The target was an ArsR/SmtB family transcription factor from Halobacteria.

Target sequence: MAQTHPPQRPDKTRAGPEETIQATELVALLDDEHAREIITAISEEAKAAREIVTECNSSRPTVYRRLNRLQEAGLVTTAMRYDSDGHHCKTFRLRYDSASIRLGADGLCCTVEASDS

Starting binder: EEPFSLREFFRRFFRRVERKARRNPGFQLRLPRDFLIALLRLASSSGEDHEEMMEELERYLEKAIEEAEAR

Here is the predicted structure of the unmutated complex.
């Protein structure tokens, strides 16, 4: 592990407040104990990845992998924060006001919605 | 005595939701943030309050279905 990776340039699936996935994919993601620990850790405030790693019983690669999955599903978003040293660091915040479930062409689809800011 | 299975819980629920949505193309179920929090607590629980948490979660789901049908 050489260095922290910035988020890859996302496809338009991360644009705007809505992300659409299959309902079973959302459930599978939430069935993951590591994902649940991460969501709990950021439920009240945004945190840097290193802070999340400290609070979870998960390895750094596991935390990063789960954060990416949560972000792709629309459950997590990022912002920048100044460190105590004056450096910028990326933080992760829970992005969930509601999930809307409807019938799509291939089964139930889920859209995670967030308050606008 | 069996551990809570989030996947099995939702498999039964989604079958029911899919049947309702098939009869009503505009059917849309909303699951708010409080539902997510209750779900996480249930999935992480030791089982002592498990049945009460399950019932609360099921009430959330039933309310969501009723609201979706009222539209």
């Amino acid at each position: 592990m050489a260095q922290t990776h910035p988020p890859q340039r996302p496809d338009k699936t991360r644009a705007g407040p809505e992300e659409t996935i299959q309902a079973t994919e959302l459930v599978a993601l939430l069935d993951d104990e590591h994902a649940r620990e991460i969501i709990t850790a950021i439920s009240e405030e945004a945190k840097a990845a290193r802070e999340i790693v400290t609070e979870c019983n998960s390895s750094r690669p596991t935390v990063y992998r789960r954060l990416n999955r949560l972000q792709e599903a629309g459950l997590v978003t990022t912002a920048m924060r100044y460190d105590s040293d004056g450096h910028h660091c990326k933080t992760f915040r829970l992005r969930y006001d509601s999930a809307s479930i409807r019938l799509g062409a291939d089964g139930l689809c889920c859209t995670v919605e967030a308050s606008d800011s | 005595e069996e551990p809570f299975s989030l996947r099995e819980f939702f498999r039964r629920f989604f079958r029911r939701v899919e049947r309702k949505a098939r009869r009503n193309p505009g059917f849309q179920l909303r699951l708010p943030r409080d539902f997510l929090i209750a779900l996480l607590r249930l999935a992480s629980s030791s089982g002592e309050d498990h049945e009460e948490m399950m019932e609360e979660l099921e009430r959330y789901l039933e309310k969501a279905i009723e609201e979706a049908e009222a539209r």

Every structure and binding outcome here came from computation, and none was measured.

## Design 1

We begin with F10M+L31I+L39M+E56R. Binder F10 rested on target V27, while binder L31 touched target I101 and made backbone hydrogen bonds to Y96 and A99. Under this variant, predicted interaction with the target was essentially unaffected, so the starting binder remained the parent. M10 reached further, to target L26 and L30. I31 kept both bonds, which need no particular side chain.

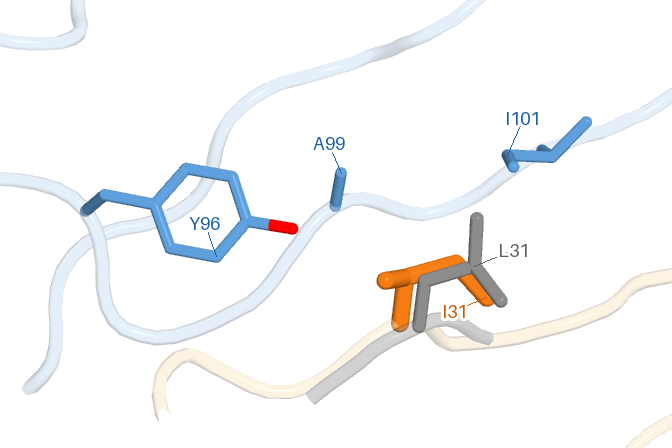
L31I beside target Y96, A99 and I101, with the old side chain gray, the new orange and target residues blue. Only one of the repeated predictions is pictured each time, with dashes for its possible hydrogen bonds; only those that persist from model to model count as bonds in the text.

## Design 2

Next came R7M+V17E+R22F+Q28K. Binder V17 lay against target L108, and binder Q28 hydrogen-bonded to target S100. These replacements appeared, in the model, to impair binding severely. Both interactions vanished, and binder F14 left target A23 and V27, although M7 found target T24. Glutamate probably made a poor neighbour for leucine.

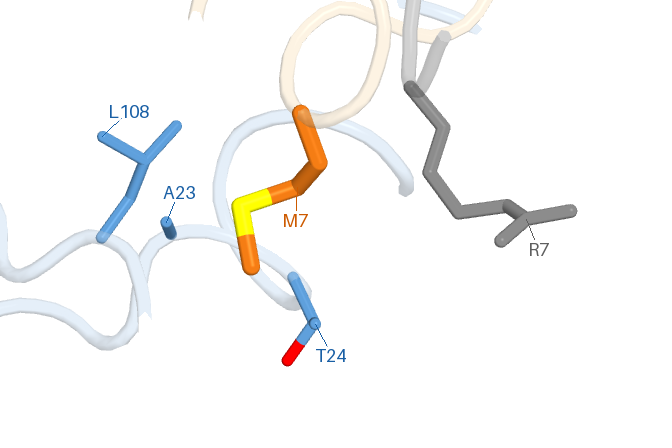
R7M near target A23, T24 and L108, with the old binder laid onto the new pose.

## Design 3

In F14L+L31V+L36F+A64L, the outgoing F14 had spanned target A23, V27, I101 and L108, and binder L36 had touched target L30 and Y96. Predicted affinity was about unaltered, and the parent stayed. L14 kept only A23 and L108, but F36 added target I39, so losses and gains may have cancelled.

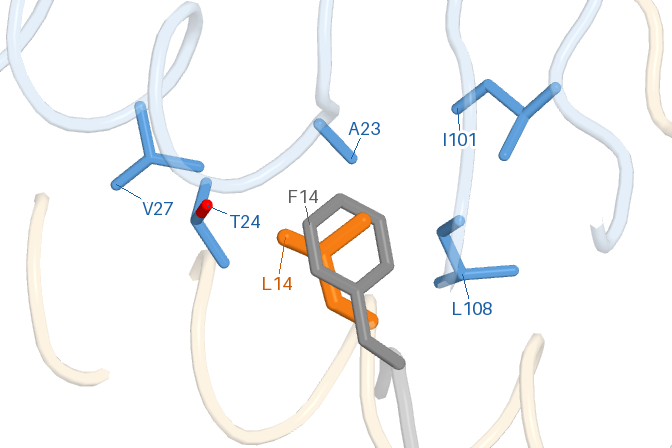
F14L among target A23, T24, V27, I101 and L108.

## Design 4

Then came L6I+E8R+L31V+L40I. Binder L6 touched target V27, L30 and D31, and binder L40 touched target R36 and I39. Modelled interaction was again little affected, and nothing was carried forward. I6 traded V27 for a backbone hydrogen bond with D31, I40 kept its partners, and V31 lost target I101. Similar aliphatic side chains seemed tolerable here.

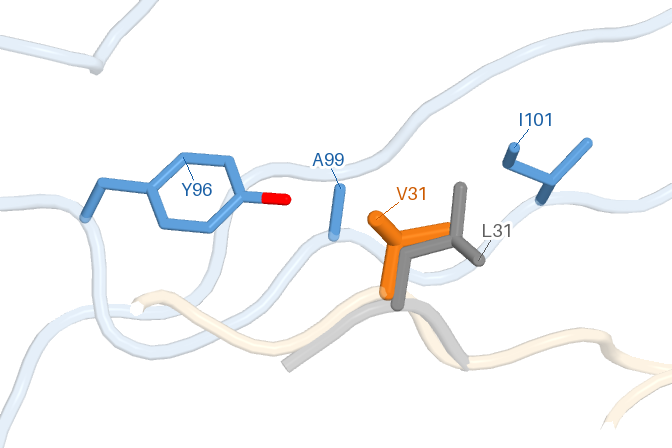
L31V beside target Y96, A99 and I101.

## Design 5

F14P+R22K+F27M+L40F changed two hydrophobic contacts: binder F14 against target A23, V27, I101 and L108, and binder L40 against target R36 and I39. The combination appeared to impair predicted binding greatly. No reliable pose emerged. Proline lacks the amide hydrogen a helix needs, so it may have disrupted the binder's first helix.

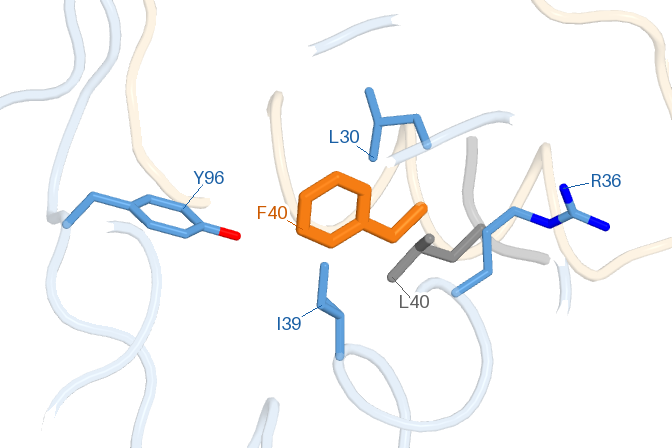
L40F with target L30, R36, I39 and Y96.

## Design 6

In R7I+L31I+P32A, binder R7 had grazed target V27 and D31, and binder P32, following the strand-pairing L31, had brushed target Y96, D97 and S98. Computed affinity was badly compromised, and the binder could not be placed with confidence. Because L31I had been tolerated earlier, suspicion fell on the other two; the rigid proline perhaps shaped the strand's end.

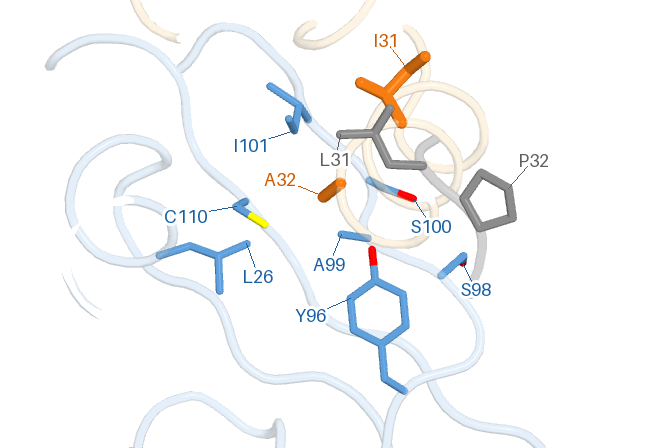
L31I+P32A near target Y96, S98, A99 and I101, with the variant laid onto the parent's pose.

## Design 7

Now take L6I+F10M+A43V. Binder L6 touched target V27, L30 and D31, F10 touched V27, and binder A43 touched target R36. Under this variant, interaction was predicted to be favoured, and it became the parent. I6 held L30 and D31, while the other two kept their partners. Valine may have fitted arginine's aliphatic stem better, but the contacts did not explain the gain.

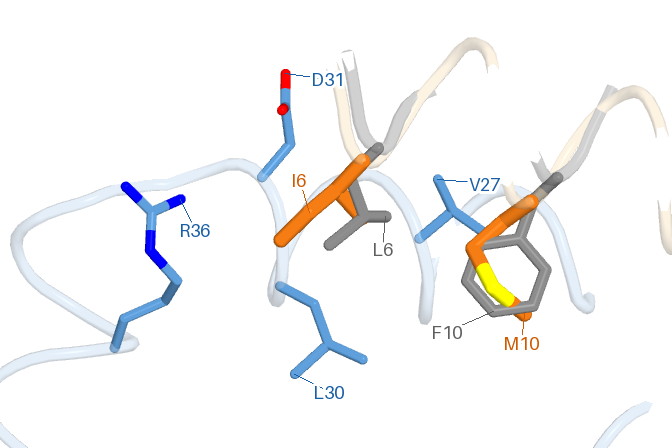
L6I+F10M against target V27, L30, D31 and R36.

## Design 8

On that parent came F14L+I37M+E52A+A64L. Binder F14 covered target A23, V27, I101 and L108, I37 only skimmed target S43, and binder E52 and A64 lay off the interface. The set appeared to improve modelled binding, and all four were carried into the new parent. L14 kept A23 and L108, M37 settled against S43, and binder R22 reached target L103. Methionine's reach may have helped, though it was never tested alone.

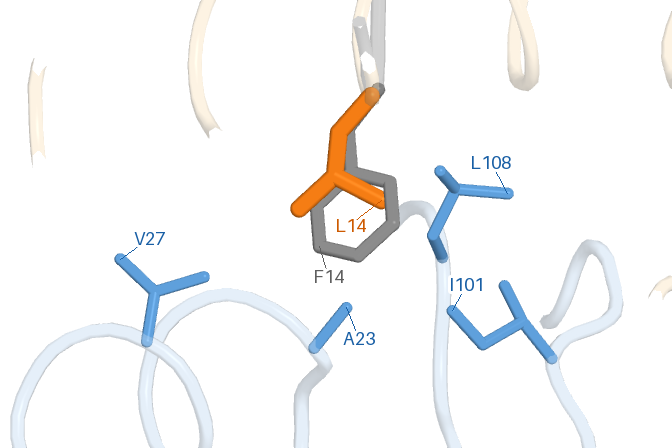
F14L among target A23, V27, I101 and L108.

## Design 9

L36F+L40V+V43A altered the binder's second helix, where L36 touched target L30 and Y96, L40 touched R36 and I39, and V43 touched R36. Predicted affinity was roughly unaltered, so the parent stood. F36 added target I39 and L75 while V40 released I39, suggesting that one side chain covered for the other.

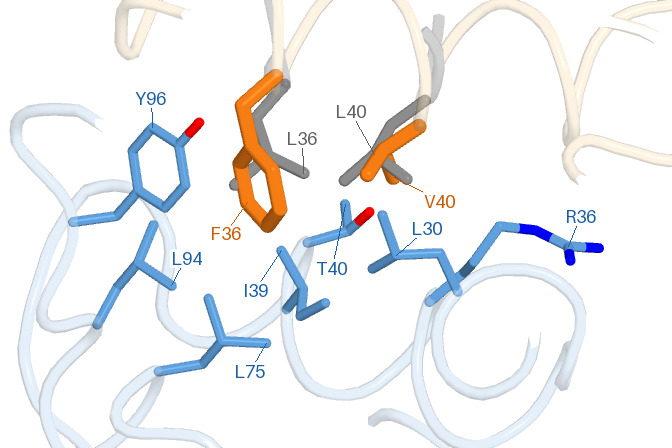
L36F+L40V among target L30, R36, I39, L75 and Y96.

## Design 10

Next was E18I+P32F+R33M. Binder E18 lay along target L103 and L108. Binder R33 touched target L94 and Y96 and hydrogen-bonded to the backbones of S43 and D97. Computed interaction was strongly disfavoured, with no trustworthy pose. Methionine could not supply arginine's side-chain hydrogen bond, and losing the proline may also have mattered.

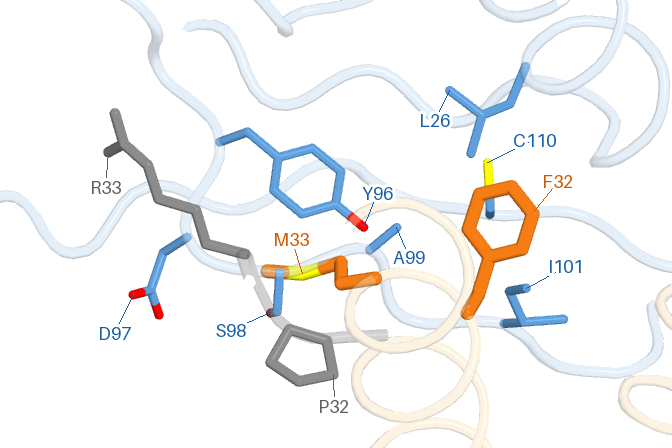
R33M+P32F near target Y96, D97, S98 and A99, with the variant laid onto the parent's pose.

## Design 11

In I6V+R22L+L31Y+L39Y, binder I6 had touched target L30, D31 and R36, R22 had touched L103, and L31 had touched I101. These replacements appeared to impair predicted binding sharply. Both tyrosines gained contacts, with target A99 and L30 respectively, but V6 lost steady contact altogether. Valine was perhaps too short.

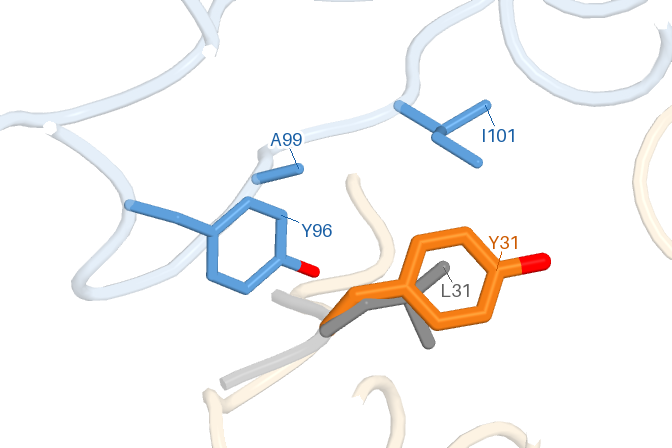
L31Y beside target Y96, A99 and I101.

## Design 12

R7N+A21L+R22M changed binder R7, against target D31, and binder A21 and R22, both against target L103. Modelled affinity was compromised. N7 shifted to target V27 and L21 added target R102, but M22 hardly reached L103, and binder L14 and V17 lost target A23 and L108, respectively. The larger leucine may have nudged the helix away.

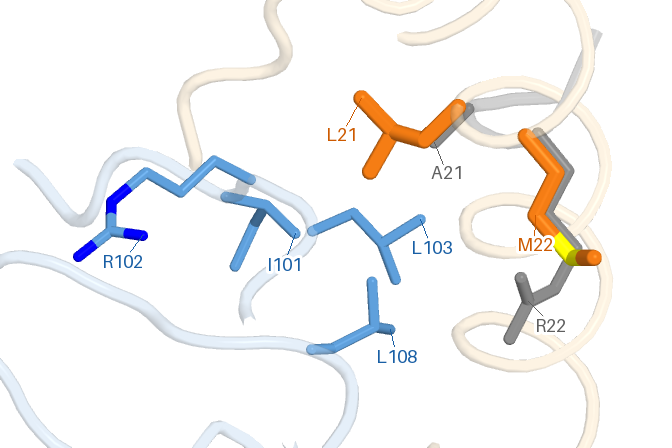
A21L+R22M beside target I101, R102, L103 and L108.

## Design 13

Then came M10Y+R22Q+F27M. Binder M10 touched target V27, R22 touched L103, and F27 brushed I101 and R102. Under this variant, predicted interaction was heavily disfavoured. Y10 added target A23, while Q22 nearly let go of L103. Since phenylalanine had served at binder position 10, tyrosine's hydroxyl may have suited this nonpolar patch poorly.

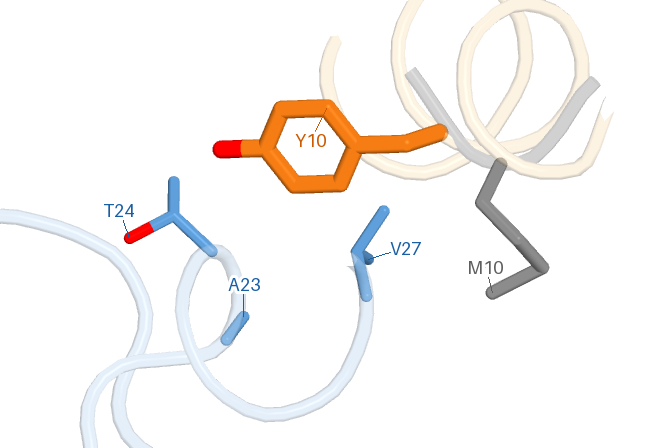
M10Y against target A23, T24 and V27.

## Design 14

In E18K+F27Y+L29V+F35L, binder E18 had touched target L103 and L108, and binder L29 had paired its backbone with target I101. The set appeared to have little effect on computed binding and was not kept. K18 and V29 preserved those contacts. At binder position 18, the side chain's aliphatic stem probably mattered more than its charge.

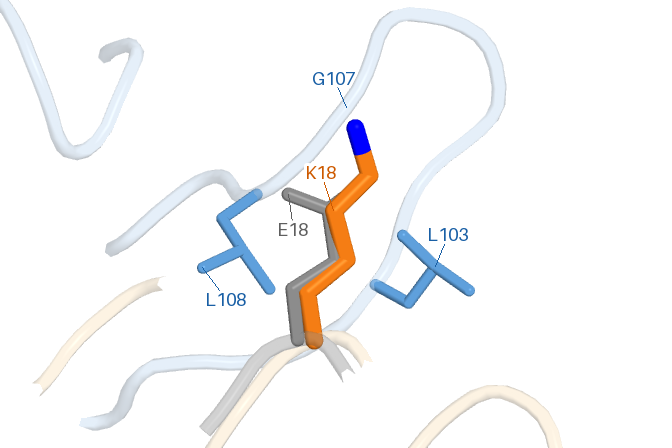
E18K beside target L103, G107 and L108.

## Design 15

I6T+A21I+E55A revisited binder I6, against target L30, D31 and R36, and binder A21, against target L103. Predicted affinity was severely compromised. T6 only grazed target V27 and D31, I21 added target R102, and binder Q28 and R30 lost their bonds to target S100 and D97. Shortening position 6 and enlarging position 21 were both plausible causes.

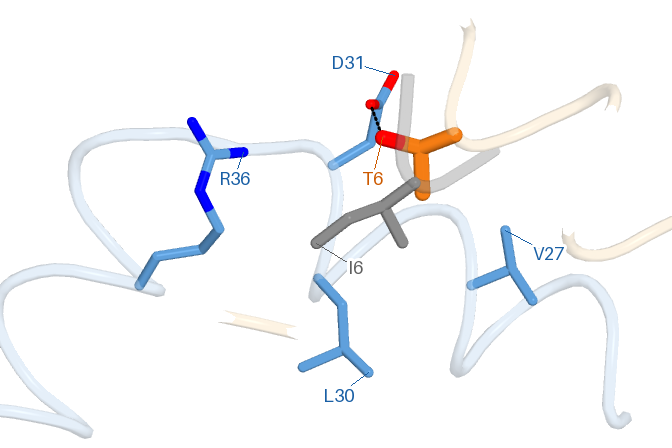
I6T near target V27, L30, D31 and R36.

## Design 16

With R7H+L31K+R33T, binder R7 had touched target D31, L31 had touched I101, and R33 had bridged S43, L94, Y96 and D97. Modelled interaction was strongly disfavoured, and the pose was uncertain. Lysine presumably brought charge to a hydrophobic site, while threonine lacked arginine's reach.

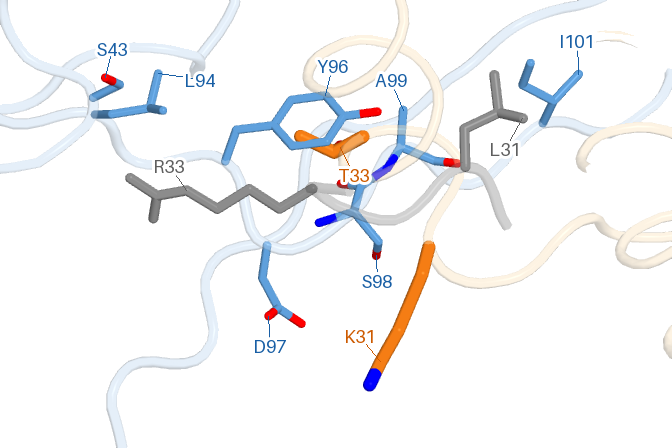
R33T+L31K near target S43, L94, Y96, D97 and I101, with the variant laid onto the parent's pose.

## Design 17

In L14M+V17W+V43Q, binder L14 had touched target A23 and L108, V17 had touched L108, and V43 had touched R36. These replacements appeared to impair predicted binding. M14 added target V27 and W17 added target I101, yet binder I6 and R22 lost target R36 and L103. Tryptophan's bulk may have shifted the helix.

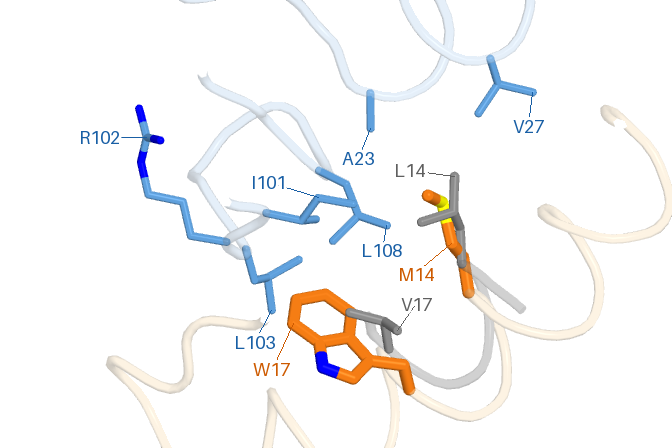
L14M+V17W among target A23, V27, I101, L103 and L108.

## Design 18

M10L+E18K+L29Y changed binder M10 against target V27, E18 against L103 and L108, and L29, backbone-paired with I101. Computed affinity was compromised. All three kept those contacts, but binder R22 lost target L103 and Q28 lost its bond to target S100. Those losses and E18K had been tolerated in design 14, which pointed tentatively to M10L or L29Y.

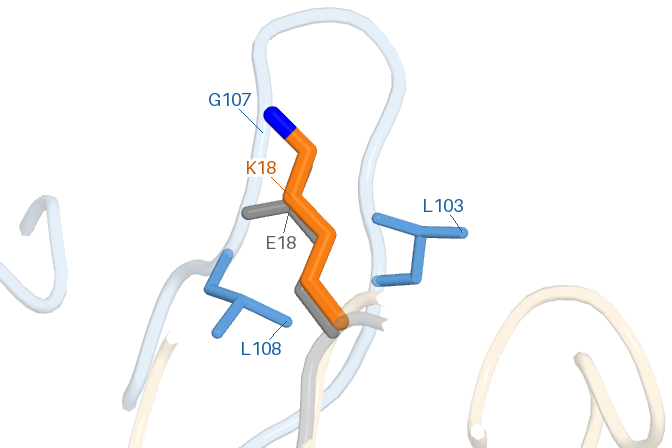
E18K beside target L103, G107 and L108.

## What the predictions favoured

The best binder was design 8, predicted to bind far better than the start, with a confidently modelled interface. It carried L6I+F10M+F14L+I37M+A43V+E52A+A64L.

Final sequence: EEPFSIREFMRRFLRRVERKARRNPGFQLRLPRDFLMALLRLVSSSGEDHEAMMEELERYLEKLIEEAEAR

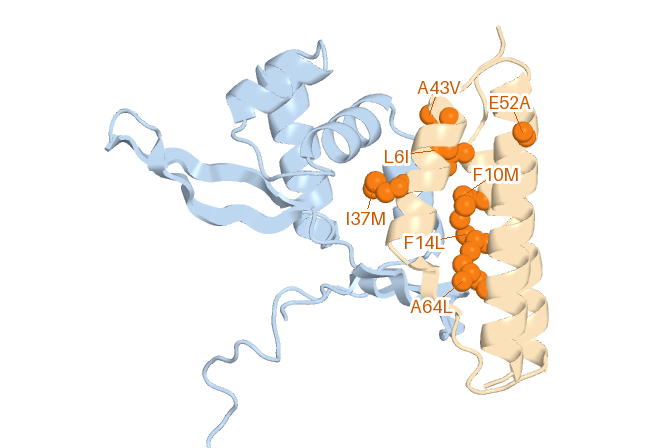
The final complex, with the target pale blue, the binder pale orange and side chains differing from the start as orange spheres.

So what did this target want? Along the binder's first helix, the predictions favoured moderate hydrophobic side chains: isoleucine at 6, methionine at 10, leucine at 14 and valine at 17, covering target L30, V27, A23 and L108. Near target L103, they favoured a small alanine at 21 and long side chains at 18 and 22.

They also favoured a binder strand pairing with target Y96, A99 and I101, with an aliphatic residue at 31, followed by P32 and the hydrogen-bonding R33. In the second helix, hydrophobic residues at 36, 37, 40 and 43 covered target L30, Y96, S43, I39 and R36.

The models argued against shortening binder position 6, enlarging 21, putting proline at 14, placing charge or great bulk at 17 or 31, and replacing R7, P32 or R33. Replacements always came in groups, so each preference remained an inference, and extra contacts alone never guaranteed better predicted binding.